# Fitting a nanobody to the strands and loops of a PadR regulator

An exposed protein strand is an awkward thing to grip. Its backbone offers hydrogen bonds only to well-aligned partners, and its side chains mix greasy and polar groups. This site, on a PadR family transcriptional regulator from Coprococcus catus, adds charged loops nearby, so a binder must cover hydrophobic surface without burying unpaired charges.

Target sequence: MNKNEEAMITKLKRSTTEVLLLSLLSQKDMYGYQLTAEMKQQSNGLCNYNETTFYPILNRLLNQNMISMTRMITDQQRVRVYYHLEESGKEYYEDLKRACRLYMTTIDKILSSTEVNNNEPFN

Starting nanobody: QVQLQESGGGLVQAGGSLRLSCAASGNISDNSAFGWYRQAPGKEREFVAAIFRGGTTEYADSVKGRFTISRDNAKNTVYLQMNSLKPEDTAVYYCASLNDDYWGQGTQVTVSS

The two are predicted to dock like this:
Amino acid sequence: MNKNEEAMITKLKRSTTEVLLLSLLSQKDMYGYQLTAEMKQQSNGLCNYNETTFYPILNRLLNQNMISMTRMITDQQRVRVYYHLEESGKEYYEDLKRACRLYMTTIDKILSSTEVNNNEPFN
Amino acid sequence: QVQLQESGGGLVQAGGSLRLSCAASGNISDNSAFGWYRQAPGKEREFVAAIFRGGTTEYADSVKGRFTISRDNAKNTVYLQMNSLKPEDTAVYYCASLNDDYWGQGTQVTVSS
Repeated sequence: MNKNEEAMITKLKRSTTEVLLLSLLSQKDMYGYQLTAEMKQQSNGLCNYNETTFYPILNRLLNQNMISMTRMITDQQRVRVYYHLEESGKEYYEDLKRACRLYMTTIDKILSSTEVNNNEPFN
Repeated sequence: QVQLQESGGGLVQAGGSLRLSCAASGNISDNSAFGWYRQAPGKEREFVAAIFRGGTTEYADSVKGRFTISRDNAKNTVYLQMNSLKPEDTAVYYCASLNDDYWGQGTQVTVSS
């Protein structure tokens, strides 16, 4: 991937971080490291965030009661903080997902029409 | 005001099974995550399993594949199914409400060789 492609991907990643984080939490409760690991795995390495990228978003969602958290002591006396997507958070996620899908479909049509549909101006 | 009461402990031979129950009193069904911890004589209390409100579960490596945690929200009860028990599983098992840090009195599990 060249410099221009990397720059475009970086911009898209910044604009989609919240909806992707909500998508992970819609699947199950997760703790911070698990969120970064799942994002990397489900994106085939394209979305390689660190936990500090997520914290401002998680904090805002917590303040809005869209997610909640639970602390537990794990093996070796380590503390993990698990996040849970609340019902209002599920509604918000569905709104964001619909908007994101609409926008991506629209963009794909524009980009594809310059490659394939030059002869179909009225379809 | 939340009380947790464990039951189902006892003596069992290695390779056997037990099912522990933890009955919770009060209104904790909507917001609580529950865990099982255990403490053998002379050892520190250690994590066994946890279940969160959304159904996510976690297990200590030493019990993964042998133990299963579950919950019945209508009964405010958490279960620990323990299979393929080993002598090193011998301990007092405690149920905990993780959000509120409430603990039960414990139930003894003894696994004989």

All structures and binding outcomes here come from computation, not measurement. Numbering runs sequentially along each chain, rather than by an antibody scheme. Mutations are always in the binder, and each variant is built on the current lead, the best design so far.

## CDR3 and the target strand

The first variant, L98A, trims a CDR3 leucine that rests on target T70. Its predicted binding against the starting design: stronger. A98 only grazes target T70, R71 and M72, but binder N99 gains hydrogen bonds to the R71 backbone, and binder R45 gains one to target Q77. Some contacts disappear, including a salt bridge from binder E58 to target R80. The smaller residue may let CDR3 settle against the strand. L98A becomes the current lead.

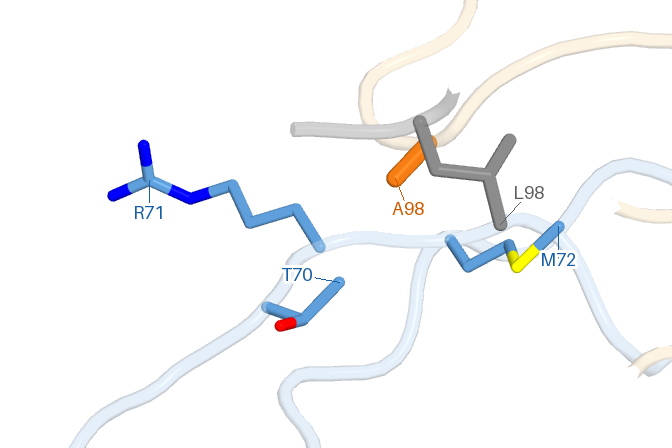
L98A beside target T70, R71 and M72, with the old side chain gray, the new one orange and target residues blue. The close-ups each come from a single predicted structure, whose polar contacts are dashed; the discussion ignores those that don't recur across predictions.

## The face of CDR2

A50Y+R53S+N99V changes three contacts. A50 lies against target M72, R53 hydrogen-bonds to target S68 and H84 and forms a salt bridge with E86, and N99 holds the R71 backbone. Versus the current lead, this variant is predicted to be much the weaker binder. No reliable pose emerges. Serine lacks arginine's reach and charge, though any of the mutations could be responsible.

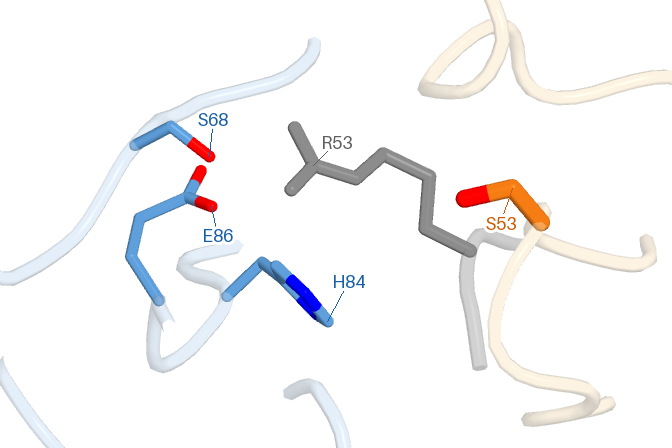
R53S laid onto the earlier design's pose, with target S68, H84 and E86.

F52K replaces a ring that sits on target T70, M72 and Y82. According to the prediction, it binds far worse than the current lead. The complex cannot be modelled with confidence, probably because a charged amine is costly to bury in this largely hydrophobic patch.

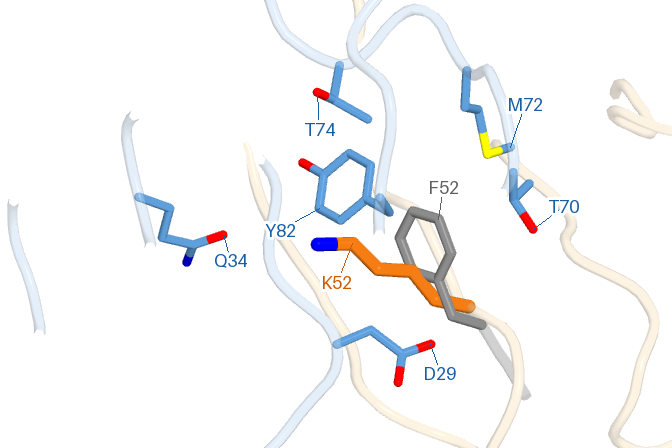
F52K laid onto the earlier design's pose, with target D29, Q34, T70, M72, T74 and Y82.

F52L+T56N changes the same ring, along with a threonine that touches target D29 and hydrogen-bonds to its backbone. The computed affinity comes out far ahead of the current lead's. L52 now lies on target D29 and Y82, while N56 keeps the hydrogen bond and also reaches K28. The backbones of binder R53 and G54 gain hydrogen bonds to D29, and binder A50 eases off M72. CDR2 seems to nestle closer to the target loop, though neither mutation can be credited alone. Both are carried forward.

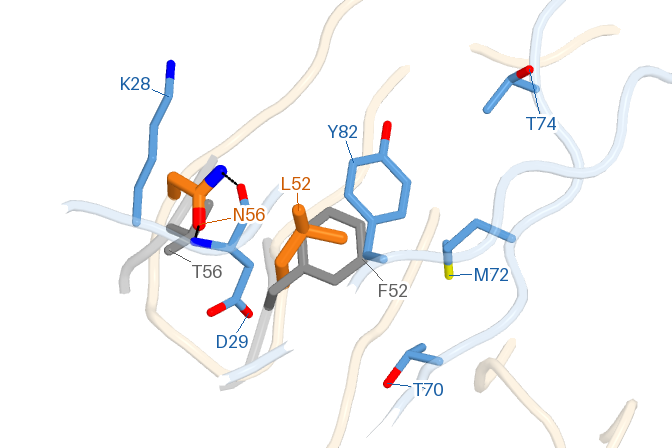
F52L+T56N with target K28, D29, T70, M72, T74 and Y82.

G35D+L52I+N56G alters a glycine that skims target M72, the leucine on D29 and Y82, and the asparagine on K28 and D29. The thing to know about this variant is that it greatly weakens the predicted interaction. It has no dependable pose. A carboxylate beside methionine, a differently branched residue at 52 and the missing amide at 56 are all plausible causes.

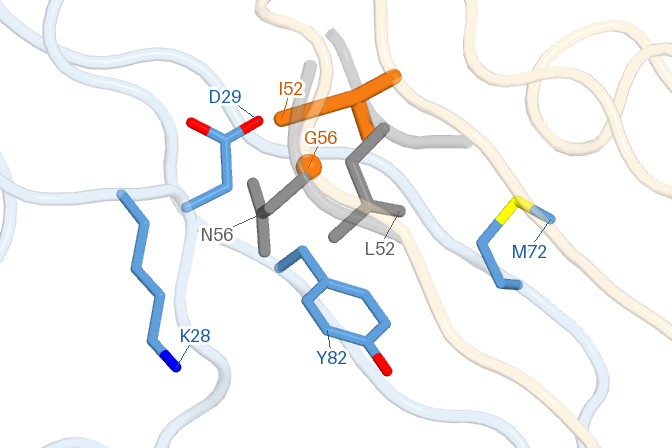
L52I+N56G laid onto the earlier design's pose, with target K28, D29, M72 and Y82.

In E58R+N99Q, the original glutamate leans on target Y82, and the asparagine touches T70 and hydrogen-bonds to the R71 backbone. Its modelled binding against the current lead: far weaker. The pose is unresolved. Arginine may be repelled by target R80, and glutamine may overshoot the strand.

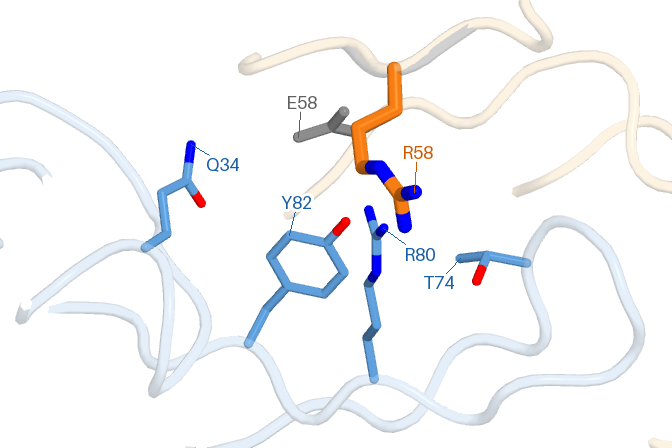
E58R laid onto the earlier design's pose, with target Q34, T74, R80 and Y82.

## CDR1, the CDR2 turn and the target's K28–D29 loop

S29P+D30S+G54A changes two CDR1 residues with no steady target contact, plus a glycine whose backbone hydrogen-bonds to target D29. Versus the current lead, it is predicted to be the stronger binder. A54 keeps that bond and adds packing against target K28 and D29, while binder P29 and S30 still make no steady contact. The new methyl group is the visible explanation, but CDR1 could contribute indirectly. This variant becomes the current lead.

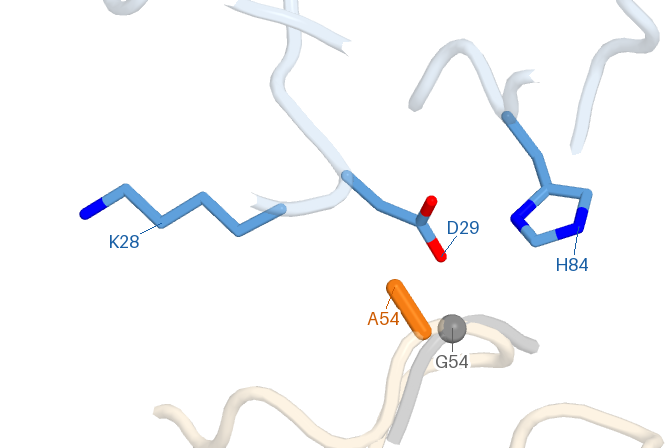
G54A with target K28, D29 and H84.

F34L+L52F+A54G changes a phenylalanine that brushes target M72, and restores the starting residues at 52, which touches D29 and Y82, and 54, which touches K28 and D29. According to the prediction, it binds worse than the current lead. L34 still only brushes M72, and F52 adds a contact there, but G54 retains just its backbone bond. Packing on the loop may matter more than packing on M72.

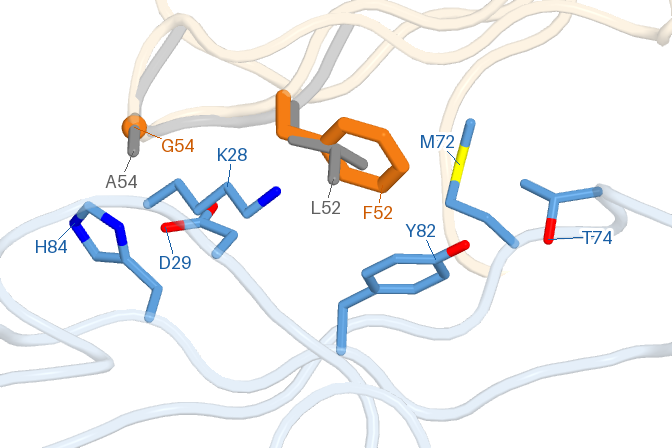
L52F+A54G with target K28, D29, M72, T74, Y82 and H84.

R53Y+N56H replaces the arginine linked to target D29, S68, H84 and E86, and the asparagine on K28 and the D29 backbone. Its predicted affinity falls far behind the current lead's. No trustworthy pose is found. Tyrosine cannot form the salt bridge, and histidine may fit the loop poorly.

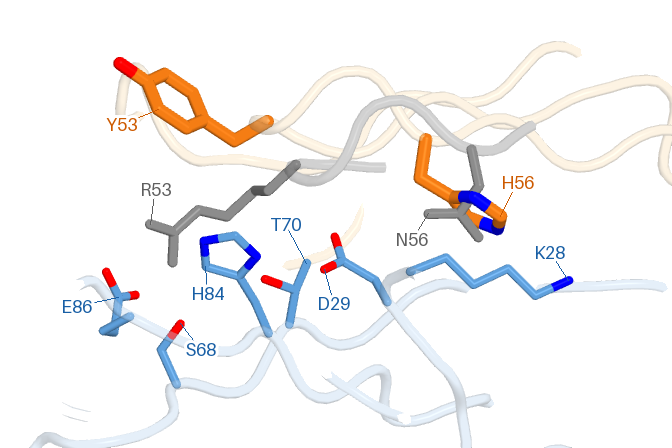
R53Y+N56H with target K28, D29, S68, T70, H84 and E86.

L52I+R53Y+N99L changes that arginine together with the leucine on target D29 and Y82 and the asparagine on the R71 backbone. This combination sharply weakens the modelled interaction. The binder's placement is again uncertain. Leucine's side chain cannot hydrogen-bond, so polar anchors in both CDR2 and CDR3 are probably lost.

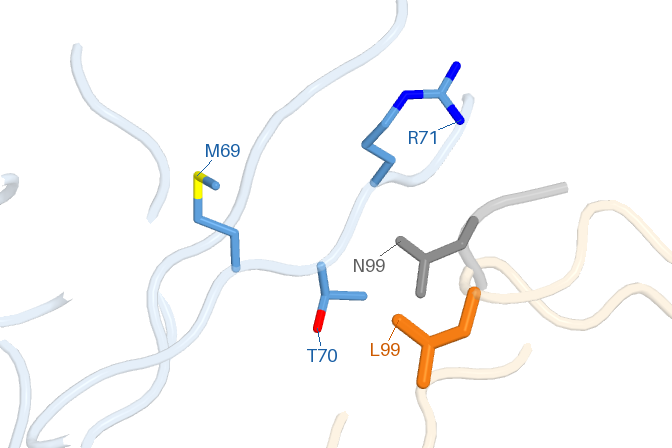
N99L laid onto the earlier design's pose, with target M69, T70 and R71.

A54G+N56T+N99T alters two residues on target K28 and D29 and the asparagine bonded to R71. Its predicted binding against the current lead: much weaker. G54 and T56 still hydrogen-bond to D29, but neither touches K28, and T99 has no steady contact. Binder R53 loses its bond to D29, binder E58 loses one to target Q34, and binder D61 approaches the like-charged target D75. The grip appears to loosen at loop and strand alike.

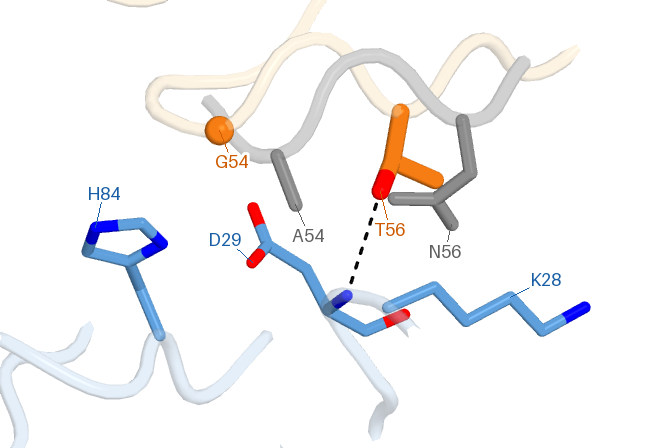
A54G+N56T with target K28, D29 and H84.

A54G+N56K changes only the pair on target K28 and D29. Versus the current lead, it is expected to be a far weaker binder. No convincing pose results. Lysine may be repelled by K28, compounding the loss of the methyl group.

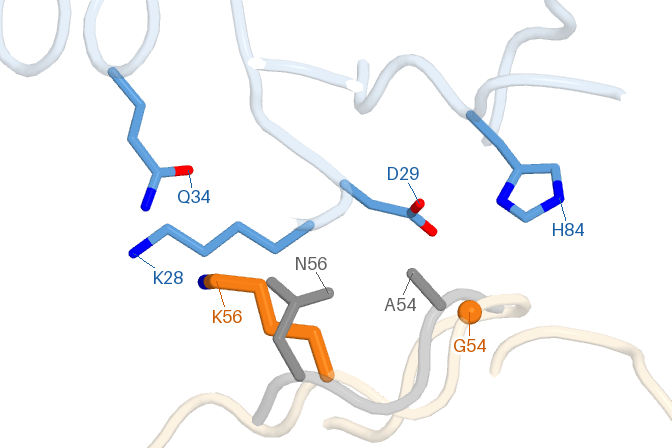
A54G+N56K with target K28, D29, Q34 and H84.

## Around target M72 and back along CDR2

A50L enlarges an alanine that only just reaches target M72. According to the prediction, it binds about as well as the current lead. L50 packs against target M72 and Y82, so there is room, but the contacts do not explain why filling it brings no gain. The lead keeps A50.

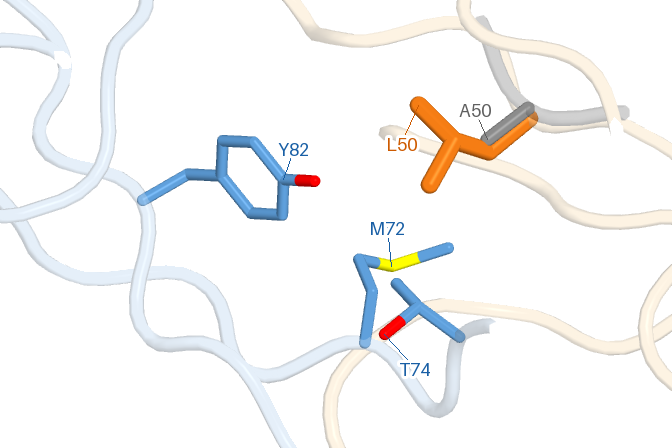
A50L with target M72, T74 and Y82.

F34W+R53Y+A98Q changes a light contact with target M72, the arginine paired with E86, and the alanine grazing T70 through M72. Its computed affinity comes out far behind the current lead's. W34 and Q98 touch the strand only lightly. Y53 keeps the backbone bond to D29 and rests on H84, but loses the side-chain hydrogen bonds and salt bridge. Binder N99 loses its backbone pairing with R71, E58 releases Q34, and D61 nears target D75. Ring packing seems a poor substitute for these polar links.

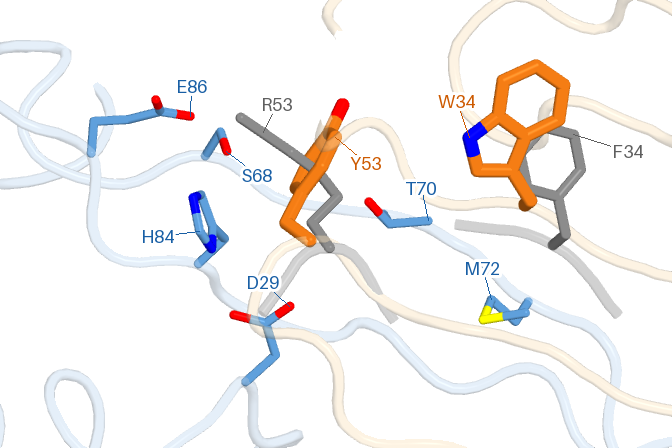
R53Y+F34W with target D29, S68, T70, M72, H84 and E86.

F34W+N56H changes the phenylalanine near target M72 and the asparagine on K28 and D29. The thing to know here is that the pair greatly weakens the predicted interaction. W34 gains no contact, and H56 touches K28 without bonding to D29. Binder A54 loses its packing on the loop, and E58 its bond to target Q34. Either larger side chain could be displacing CDR2.

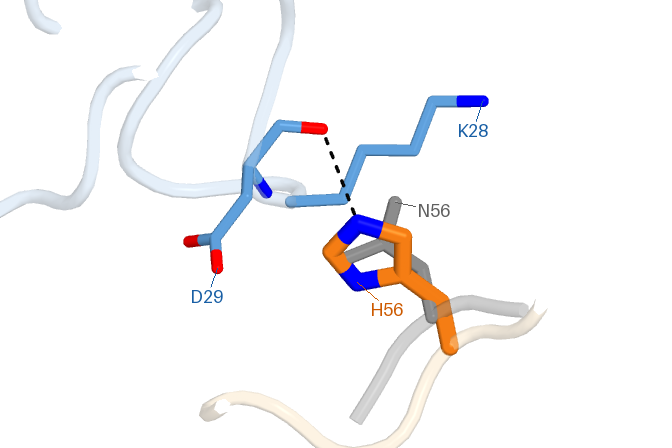
N56H with target K28 and D29.

G35A+N56T changes the glycine skimming target M72 and the same asparagine on K28 and D29. Its modelled binding against the current lead: far weaker. A35 still only skims M72, and T56 keeps both of the asparagine's contacts. However, binder A54 stops packing on the loop, and D61 approaches target D75. A subtle shift in seating may be responsible, although the contacts hardly explain so large a drop.

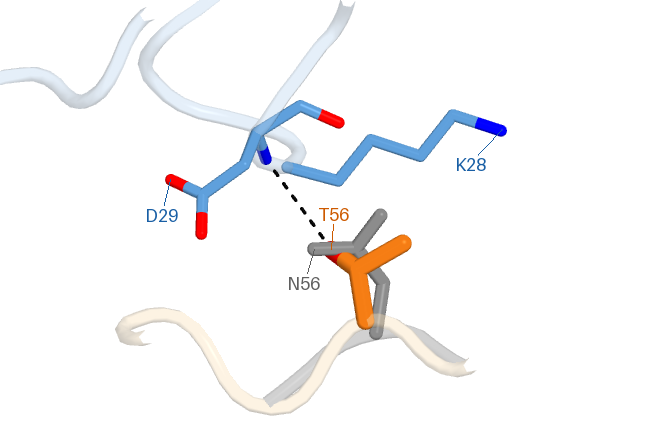
N56T with target K28 and D29.

## What this target asks of a binder

The best design carries S29P+D30S+F52L+G54A+T56N+L98A. It has a confidently modelled interface and is predicted to bind far better than the starting nanobody.

Final sequence: QVQLQESGGGLVQAGGSLRLSCAASGNIPSNSAFGWYRQAPGKEREFVAAILRAGNTEYADSVKGRFTISRDNAKNTVYLQMNSLKPEDTAVYYCASANDDYWGQGTQVTVSS

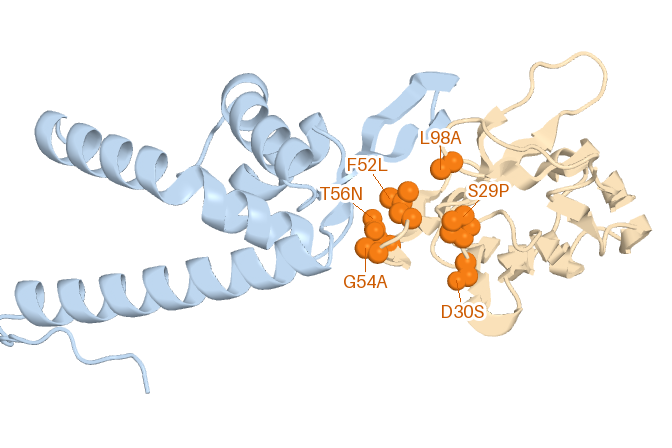
The final complex, with the target pale blue, the binder pale orange and side chains that differ from the start as orange spheres.

The predictions favor a CDR2 fitted closely to the target's K28–D29 loop. That means a compact hydrophobic leucine at 52 against D29 and Y82, a small alanine at 54, and an asparagine at 56 bonded to the D29 backbone. Arginine at 53 reaches target S68, H84 and E86, while glutamate at 58 bonds to Q34 and Y82. In CDR3, they favor a small residue at 98 beside an asparagine at 99 that holds the R71 backbone. Framework residues Y37, R45 and F47 complete the interface at target I73, Q77 and T74, respectively.

The clearest thing to avoid is lysine at 52. Every variant that replaces R53, N56, E58 or N99 is also predicted to bind far worse, although none changes those residues singly. Extra bulk near target M72 brings no predicted gain, so the models favor preserving the polar anchors and the close fit to the loop.